The target is a DUF7793 domain-containing protein from Flavobacterium, possibly a single domain of it.

Target sequence: MIFYENELFILSISNSIVSLEFKSKTIINLSAAQNSVATRLQLQAKNIYPLFLDMRGVTDSDKAGRDYLAQYGFMLTKAVVIVVNPGVSSVITSFYLKRYTAEVPVKVFTEKLKAMEFLNTFI

Starting nanobody, numbered sequentially along the chain: QVQLQESGGGLVQPGGSLRLSCAASGSTVRGQFSGWYRQAPGKQREPVAISHPDGSTTYAEPVKGRFTISRDNAQNKVYLQMNSLKPEDTAVYYCWLLVIKPKDFSWGQGTQVTVSS

Predicted structure:
Amino acid sequence: MIFYENELFILSISNSIVSLEFKSKTIINLSAAQNSVATRLQLQAKNIYPLFLDMRGVTDSDKAGRDYLAQYGFMLTKAVVIVVNPGVSSVITSFYLKRYTAEVPVKVFTEKLKAMEFLNTFI
Amino acid sequence: QVQLQESGGGLVQPGGSLRLSCAASGSTVRGQFSGWYRQAPGKQREPVAISHPDGSTTYAEPVKGRFTISRDNAQNKVYLQMNSLKPEDTAVYYCWLLVIKPKDFSWGQGTQVTVSS
Repeated sequence: MIFYENELFILSISNSIVSLEFKSKTIINLSAAQNSVATRLQLQAKNIYPLFLDMRGVTDSDKAGRDYLAQYGFMLTKAVVIVVNPGVSSVITSFYLKRYTAEVPVKVFTEKLKAMEFLNTFI
Repeated sequence: QVQLQESGGGLVQPGGSLRLSCAASGSTVRGQFSGWYRQAPGKQREPVAISHPDGSTTYAEPVKGRFTISRDNAQNKVYLQMNSLKPEDTAVYYCWLLVIKPKDFSWGQGTQVTVSS
């Protein structure tokens, strides 16, 4: 198990899944997007994992952050689930995904258990 | 195939400096993710610094203000300047390169950095 935490997010690799959870009141600007992707890629090294992405803590974003995530956010992944709350995180996620060129399956959920069930089919 | 060779490690006293170098072959460092991670005995690997495709940089909190990553696209190298070294910086330092297309992650054999009095 690998575990990493900073002021913006918690990242872990366990049971062949990489999980990234943004903390409460996180703003996805360029710096935050870069930090989250850079940390994940370094900790994954060569390995390609299904990604569990919890966006429920995100309260705002800017264009530079969204563009960066759309371009690089799913590097080294087999599939992605995104967990959102209705409201801001759902809206931010929809804008982000409109800009994403689909290379792997991506699915949005409002329930963590259902998201994990889907993601486990990609191990 | 991408190959990476680190150099510049060694033994240094606390407060000292070292410059790590990483020579890449088989791919350009221009426009790719590149960086350094480190691993101390009995610990998990730890991010240190990353150079993003646009040339901007990201640092782990323990090294901010002390370490600087840079790259030389013409010589196809990545550097890590380490200043104000502390005993907790003791680790094997690995250079890595993530080629965006095709997506390919490579790392070198590592170079030992030891900070002790």

Every structure and outcome here comes from a model's prediction rather than from an experiment.

## Variant 1

Q: How does P53->G + L98->I + F105->M change predicted binding to the target?

A: It erodes it, and the model cannot place the binder reliably. In the parent sequence, CDR2's P53 rests on target Y72, while CDR3's L98 meets target L41 and M75 and its F105 covers target A45 and K46. The edits remove a rigid ring, move a branch point and replace an aromatic face, so the loss has several possible sources.

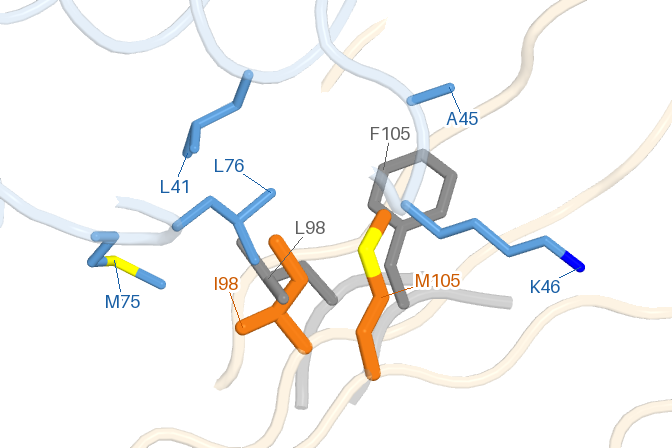
Binder edits F105->M and L98->I beside target L41, A45, K46, M75 and L76, with old side chains gray, new ones orange and target residues blue. The close-ups each come from a single predicted structure, whose polar contacts are dashed; the discussion ignores those that don't recur across predictions.

## Variant 2

Q: What is the predicted effect of F33->W + S56->D on complex formation?

A: Complex formation is predicted to be disfavoured, with no dependable pose. Binder F33, in CDR1, sits against target L41, Y68 and Y72, and S56, in CDR2, hydrogen-bonds to target Q34. Tryptophan may be too large for that hydrophobic patch, though the new charge at 56 could also contribute.

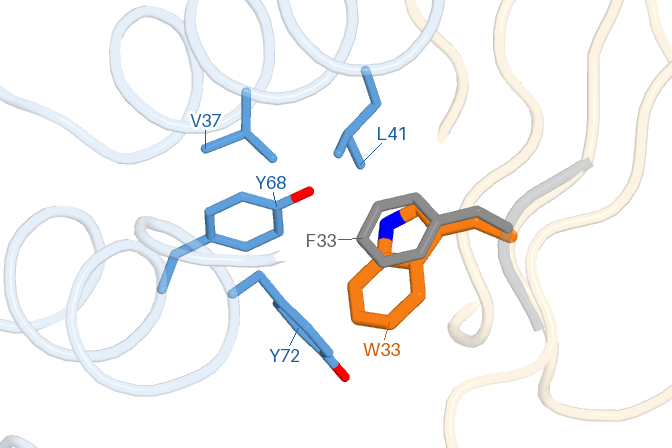
F33->W overlaid on the parent's pose, near target V37, L41, Y68 and Y72.

## Variant 3

Q: With H52->L + V99->A + I100->V, would you expect a stronger or weaker binder?

A: Weaker, by prediction, and its position on the target becomes uncertain. Binder H52 touches target Q34 and hydrogen-bonds to target Y68, which a leucine side chain cannot do. In CDR3, I100 leans on target Y72 and V99 has no lasting contact. Without a trustworthy pose, no single edit can be blamed.

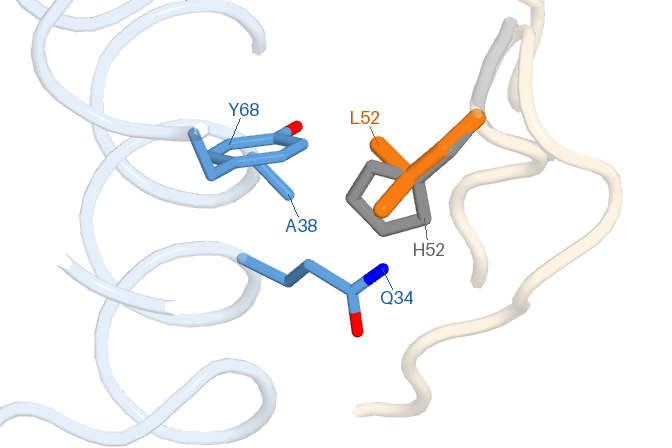
H52->L superimposed on the parent's pose, with target Q34, A38 and Y68.

## Variant 4

Q: Does predicted binding survive F33->P + P53->E intact?

A: No, it weakens, and no clear binding mode emerges. Both original binder residues lie against target Y72. Proline at 33 gives up the aromatic ring and constrains the backbone, while glutamate at 53 brings charge to a nonpolar contact. Either could plausibly unsettle this patch.

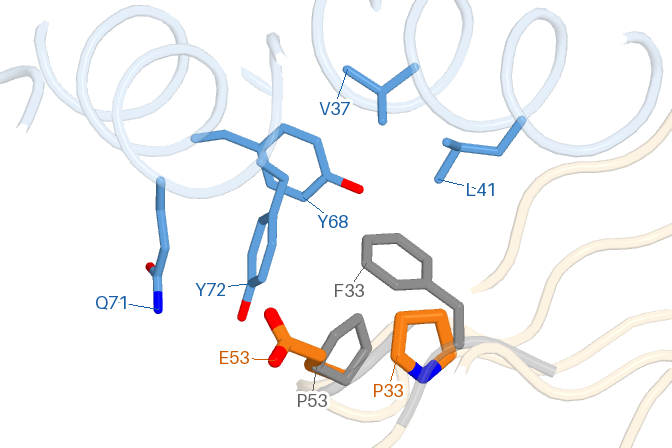
F33->P and P53->E placed on the parent's pose, near target L41, Y68 and Y72.

## Variant 5

Q: What does D54->G + F105->T do to modelled binding?

A: It leaves it about as it is. Binder D54 only grazes target Q34, so glycine gives up little. Threonine at 105 keeps the contact with target K46 but loses A45. Meanwhile, binder R45 gains a hydrogen bond to the backbone of target L43, and binder W96 reaches target L41, which may compensate. A ring at 105 appears dispensable here, but the parent sequence is kept.

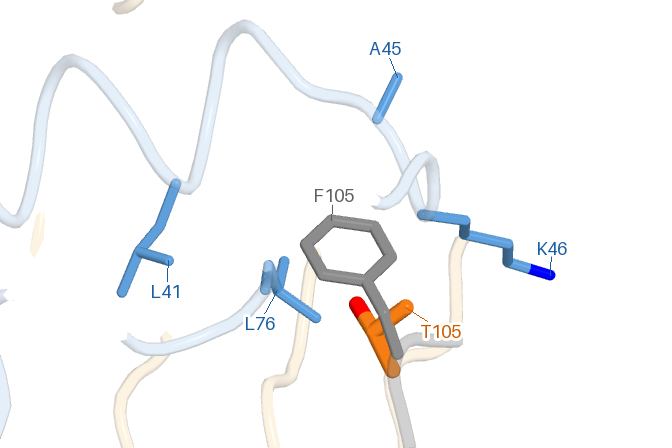
F105->T with target L41, A45, K46 and L76.

## Variant 6

Q: Predict how I50->K + T58->L + F105->D affects complex formation.

A: It is predicted to be disfavoured, and the docking is no longer reliable. In CDR2, binder I50 lies on target A38 and T58 on target N35. Lysine puts a charge against the methyl group of A38, and aspartate puts another where binder F105 covers target A45 and K46. Burying these charges is a plausible cost, and the leucine's role is unclear.

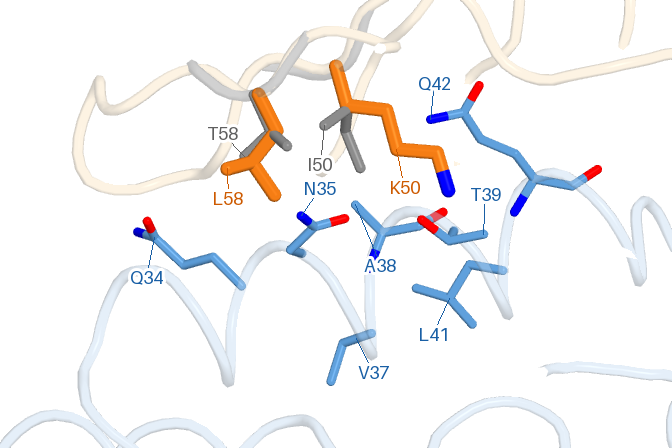
I50->K and T58->L overlaid on the parent's pose, near target Q34, N35, A38 and Q42.

## Variant 7

Q: Would S56->G + T58->F + I100->V give a stronger or weaker binder in the model?

A: Weaker, with no settled placement. Glycine removes binder S56's hydrogen bond to target Q34 and may loosen CDR2. Phenylalanine adds bulk beside target N35, and valine shortens the side chain facing target Y72. The contacts do not reveal which change matters.

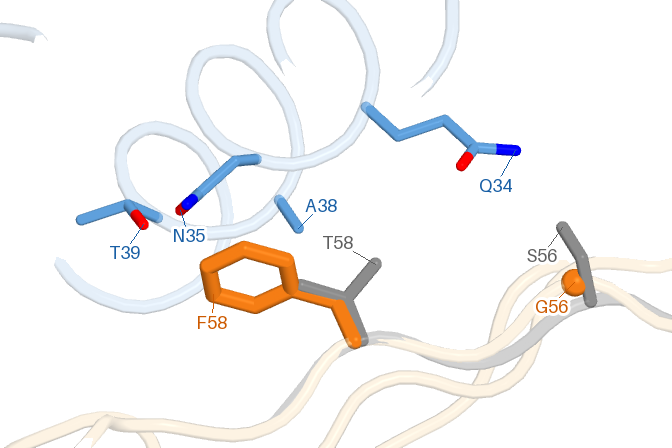
T58->F and S56->G mapped onto the parent's pose, with target Q34, N35, A38 and T39.

## Variant 8

Q: Is binding expected to come through F33->L + K103->N intact?

A: No, it is predicted to weaken, leaving the pose in doubt. Binder K103, in CDR3, has no persistent target contact in the parent sequence, so suspicion falls on position 33. Leucine is hydrophobic, but it lacks the flat ring that probably suits target Y68 and Y72.

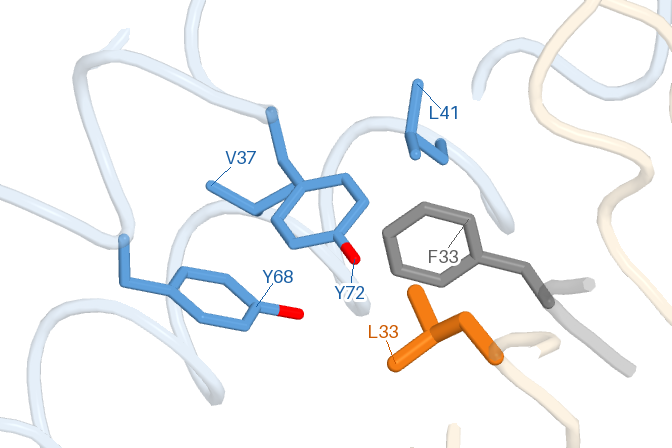
F33->L beside target V37, L41, Y68 and Y72.

## Variant 9

Q: Briefly, how does F33->I + I50->Q alter predicted binding?

A: It erodes it, and the model finds no convincing arrangement. Isoleucine replaces the binder's ring on target L41, Y68 and Y72 with a smaller, branched group. Glutamine brings a polar amide to target A38. Both edits probably degrade nonpolar packing, in unknown proportions.

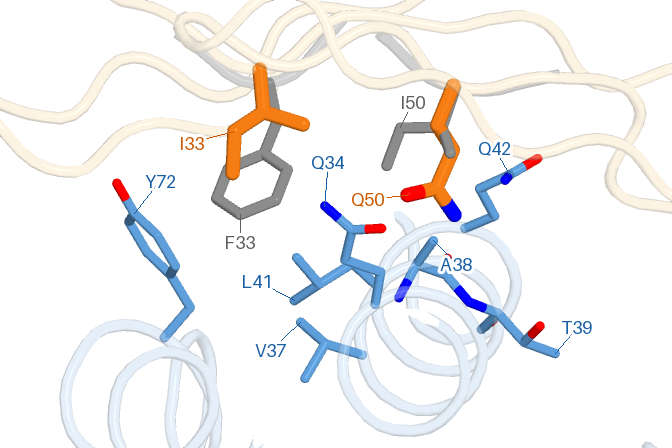
F33->I and I50->Q overlaid on the parent's pose, near target A38, L41, Q42 and Y72.

## Variant 10

Q: What outcome would you predict for complex formation after S34->A + H52->L?

A: Complex formation is predicted to be disfavoured, and the binding mode is unresolved. Binder S34, in CDR1, makes no regular contact with the target, while leucine at 52 again forfeits the hydrogen bond to target Y68. That loss may go uncompensated in this setting, or alanine may act indirectly on the loop.

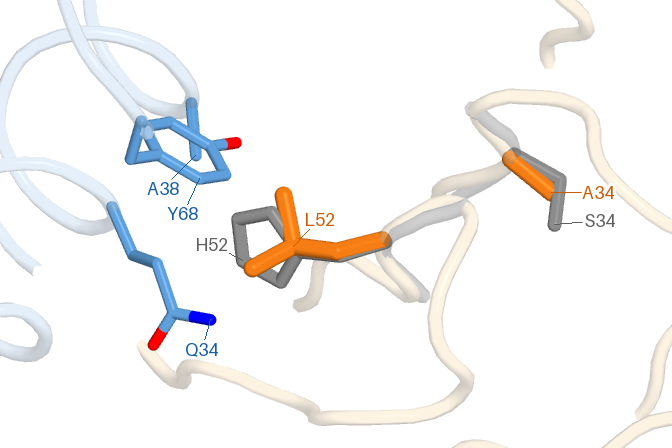
H52->L set on the parent's pose, with target Q34, A38 and Y68.

## Variant 11

Q: If F33->Y + S56->G were made, would the predicted binder be stronger or weaker?

A: Weaker, again without a credible pose. Tyrosine keeps the binder's ring but adds a hydroxyl that may be hard to accommodate near target L41, Y68 and Y72. Glycine also drops the hydrogen bond to target Q34, so the hydroxyl's effect is not isolated.

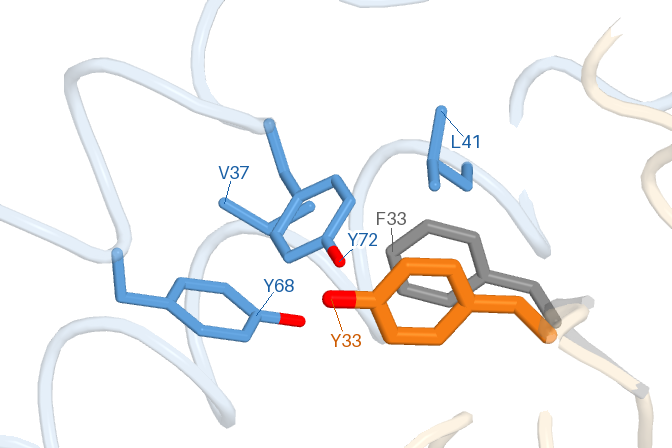
F33->Y superimposed on the parent's pose, near target V37, L41, Y68 and Y72.

## Variant 12

Q: Does modelled binding survive H52->L + S56->A + T58->F intact?

A: Yes, and it is predicted to improve greatly. Binder L52 loses the hydrogen bond to target Y68 but lies against target Q34 and A38. Binder F58 spans target Q34, N35 and A38, where threonine reached only N35. Binder A56 merely brushes target Q34, and framework Y37 gains a contact with target A45.

CDR2 trades hydrogen bonds for broader nonpolar coverage of a helix, where the small target A38 presumably leaves room for large side chains. H52->L and T58->F each appeared in poorer variants, so the benefit seems to depend on the combination. This variant becomes the parent sequence.

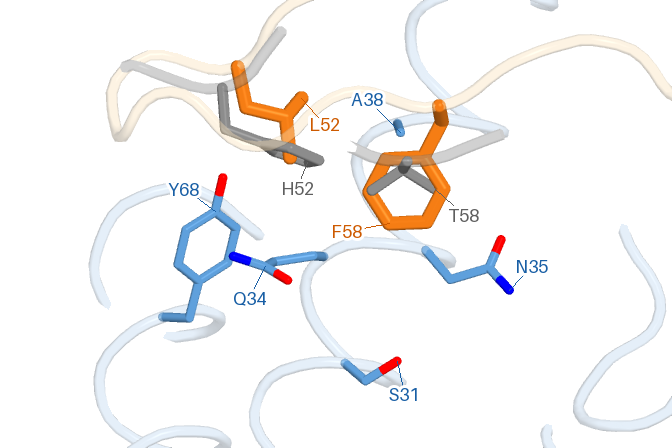
T58->F and H52->L with target Q34, N35, A38 and Y68.

## Variant 13

Q: Explain briefly how I50->L + F58->Q changes predicted binding.

A: It erodes it severely. Leucine at 50 keeps isoleucine's contacts with target A38 and Q42. Glutamine at 58 hydrogen-bonds to target N35 but gives up the ring's packing across Q34, N35 and A38, which is the likelier cause. A new salt bridge from binder K103 to target E103 does not make up the difference, and the parent sequence stands.

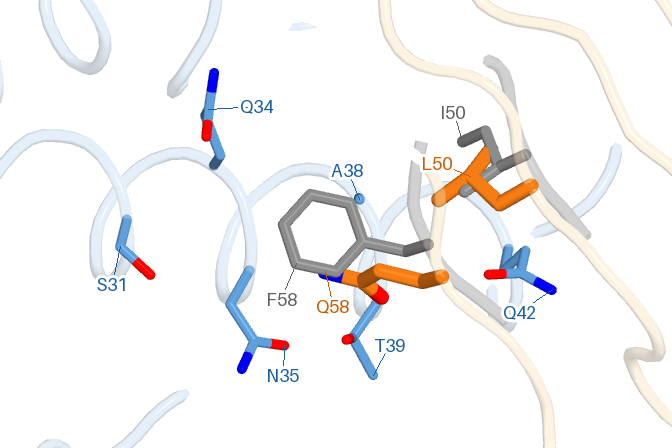
F58->Q and I50->L beside target Q34, N35, A38 and Q42.

## Variant 14

Q: Predict the effect of S34->V + I100->V on complex formation.

A: Complex formation is predicted to be favoured. Binder position 34 stays out of steady contact with the target, although valine may stabilise the local strand. Binder V100 keeps target Y72 but loses the M75 contact that isoleucine makes in the current parent sequence. Binder K103 forms a salt bridge with target E103, which may help, although variant 13 had it too. Neither edit can take sole credit, and both are carried forward.

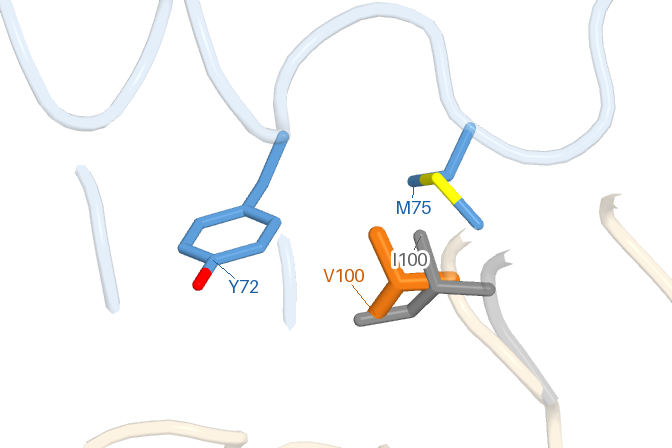
I100->V with target Y72 and M75.

## Variant 15

Q: Would you expect V99->A + P102->T to make a stronger or weaker binder?

A: Stronger, according to the prediction. Binder position 99 only skims target M75 before and after, and position 102 has no sustained contact in either form. The contacts do not explain the gain, though replacing proline could let CDR3 settle differently. Both edits join the parent sequence.

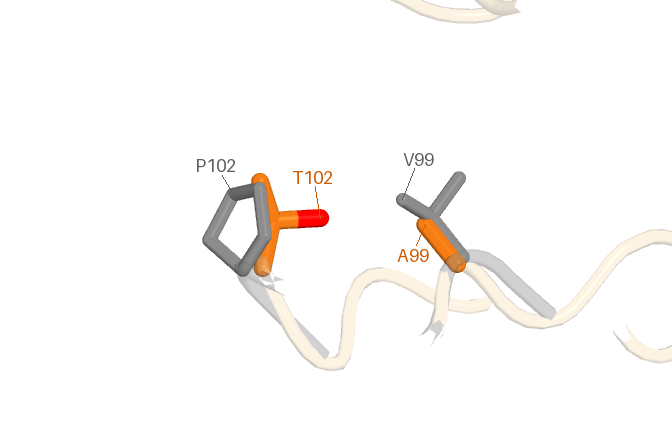
V99->A and P102->T, with no target residue near enough to be drawn.

## Variant 16

Q: Does predicted binding remain intact after F33->E + I50->Y + A56->R?

A: No, it weakens sharply, and the pose becomes unreliable. Binder F33 now sits among target V37, L41, Y72 and M75, an unpromising place for glutamate's charge. Tyrosine may crowd the space binder I50 fills against target A38 and Q42, and arginine adds bulk and charge near target Q34. None of these edits is kept.

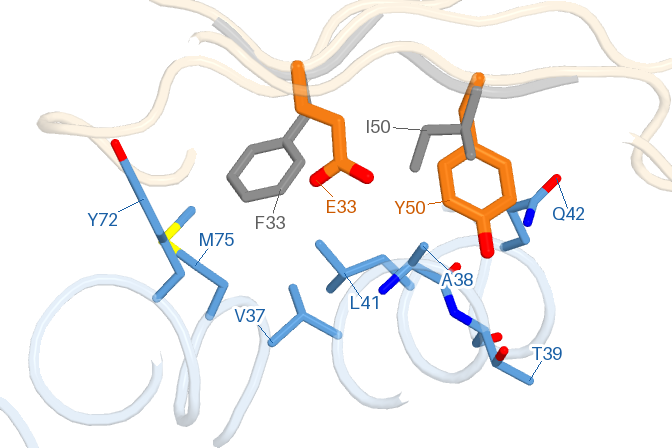
F33->E and I50->Y overlaid on the parent's pose, near target V37, A38, L41, Q42, Y72 and M75.

## What the predictions favour

The best design is variant 15, which carries S34->V + H52->L + S56->A + T58->F + V99->A + I100->V + P102->T. It is predicted to bind far better than the starting nanobody, with a confidently modelled interface.

Final sequence: QVQLQESGGGLVQPGGSLRLSCAASGSTVRGQFVGWYRQAPGKQREPVAISLPDGATFYAEPVKGRFTISRDNAQNKVYLQMNSLKPEDTAVYYCWLLAVKTKDFSWGQGTQVTVSS

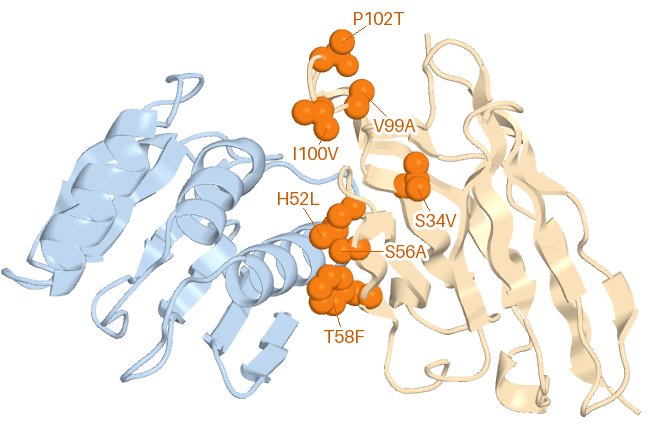
The final complex, with the target pale blue, the binder pale orange and side chains that differ from the start as orange spheres.

The predictions favour a largely nonpolar binding face. Binder F33 covers target V37, L41, Y72 and M75, and every variant replacing it fares worse, although each also carries other edits. Around it, the final design retains L98 against target L41, M75 and L76, and has P53 and V100 on target Y72.

Along the target helix bearing Q34, N35, A38 and Q42, the model prefers isoleucine at binder position 50, with leucine at 52, alanine at 56 and phenylalanine at 58 taken together. Binder D54 adds a hydrogen bond to target Q34, and binder K103 pairs with target E103. Binder F105 and W107 rest on the target loop around K46, where position 105 appears to tolerate a smaller, uncharged residue.

The predictions argue against replacing binder F33, putting charged or polar groups at position 50, and exchanging the ring at 58 for a hydrogen-bonding side chain.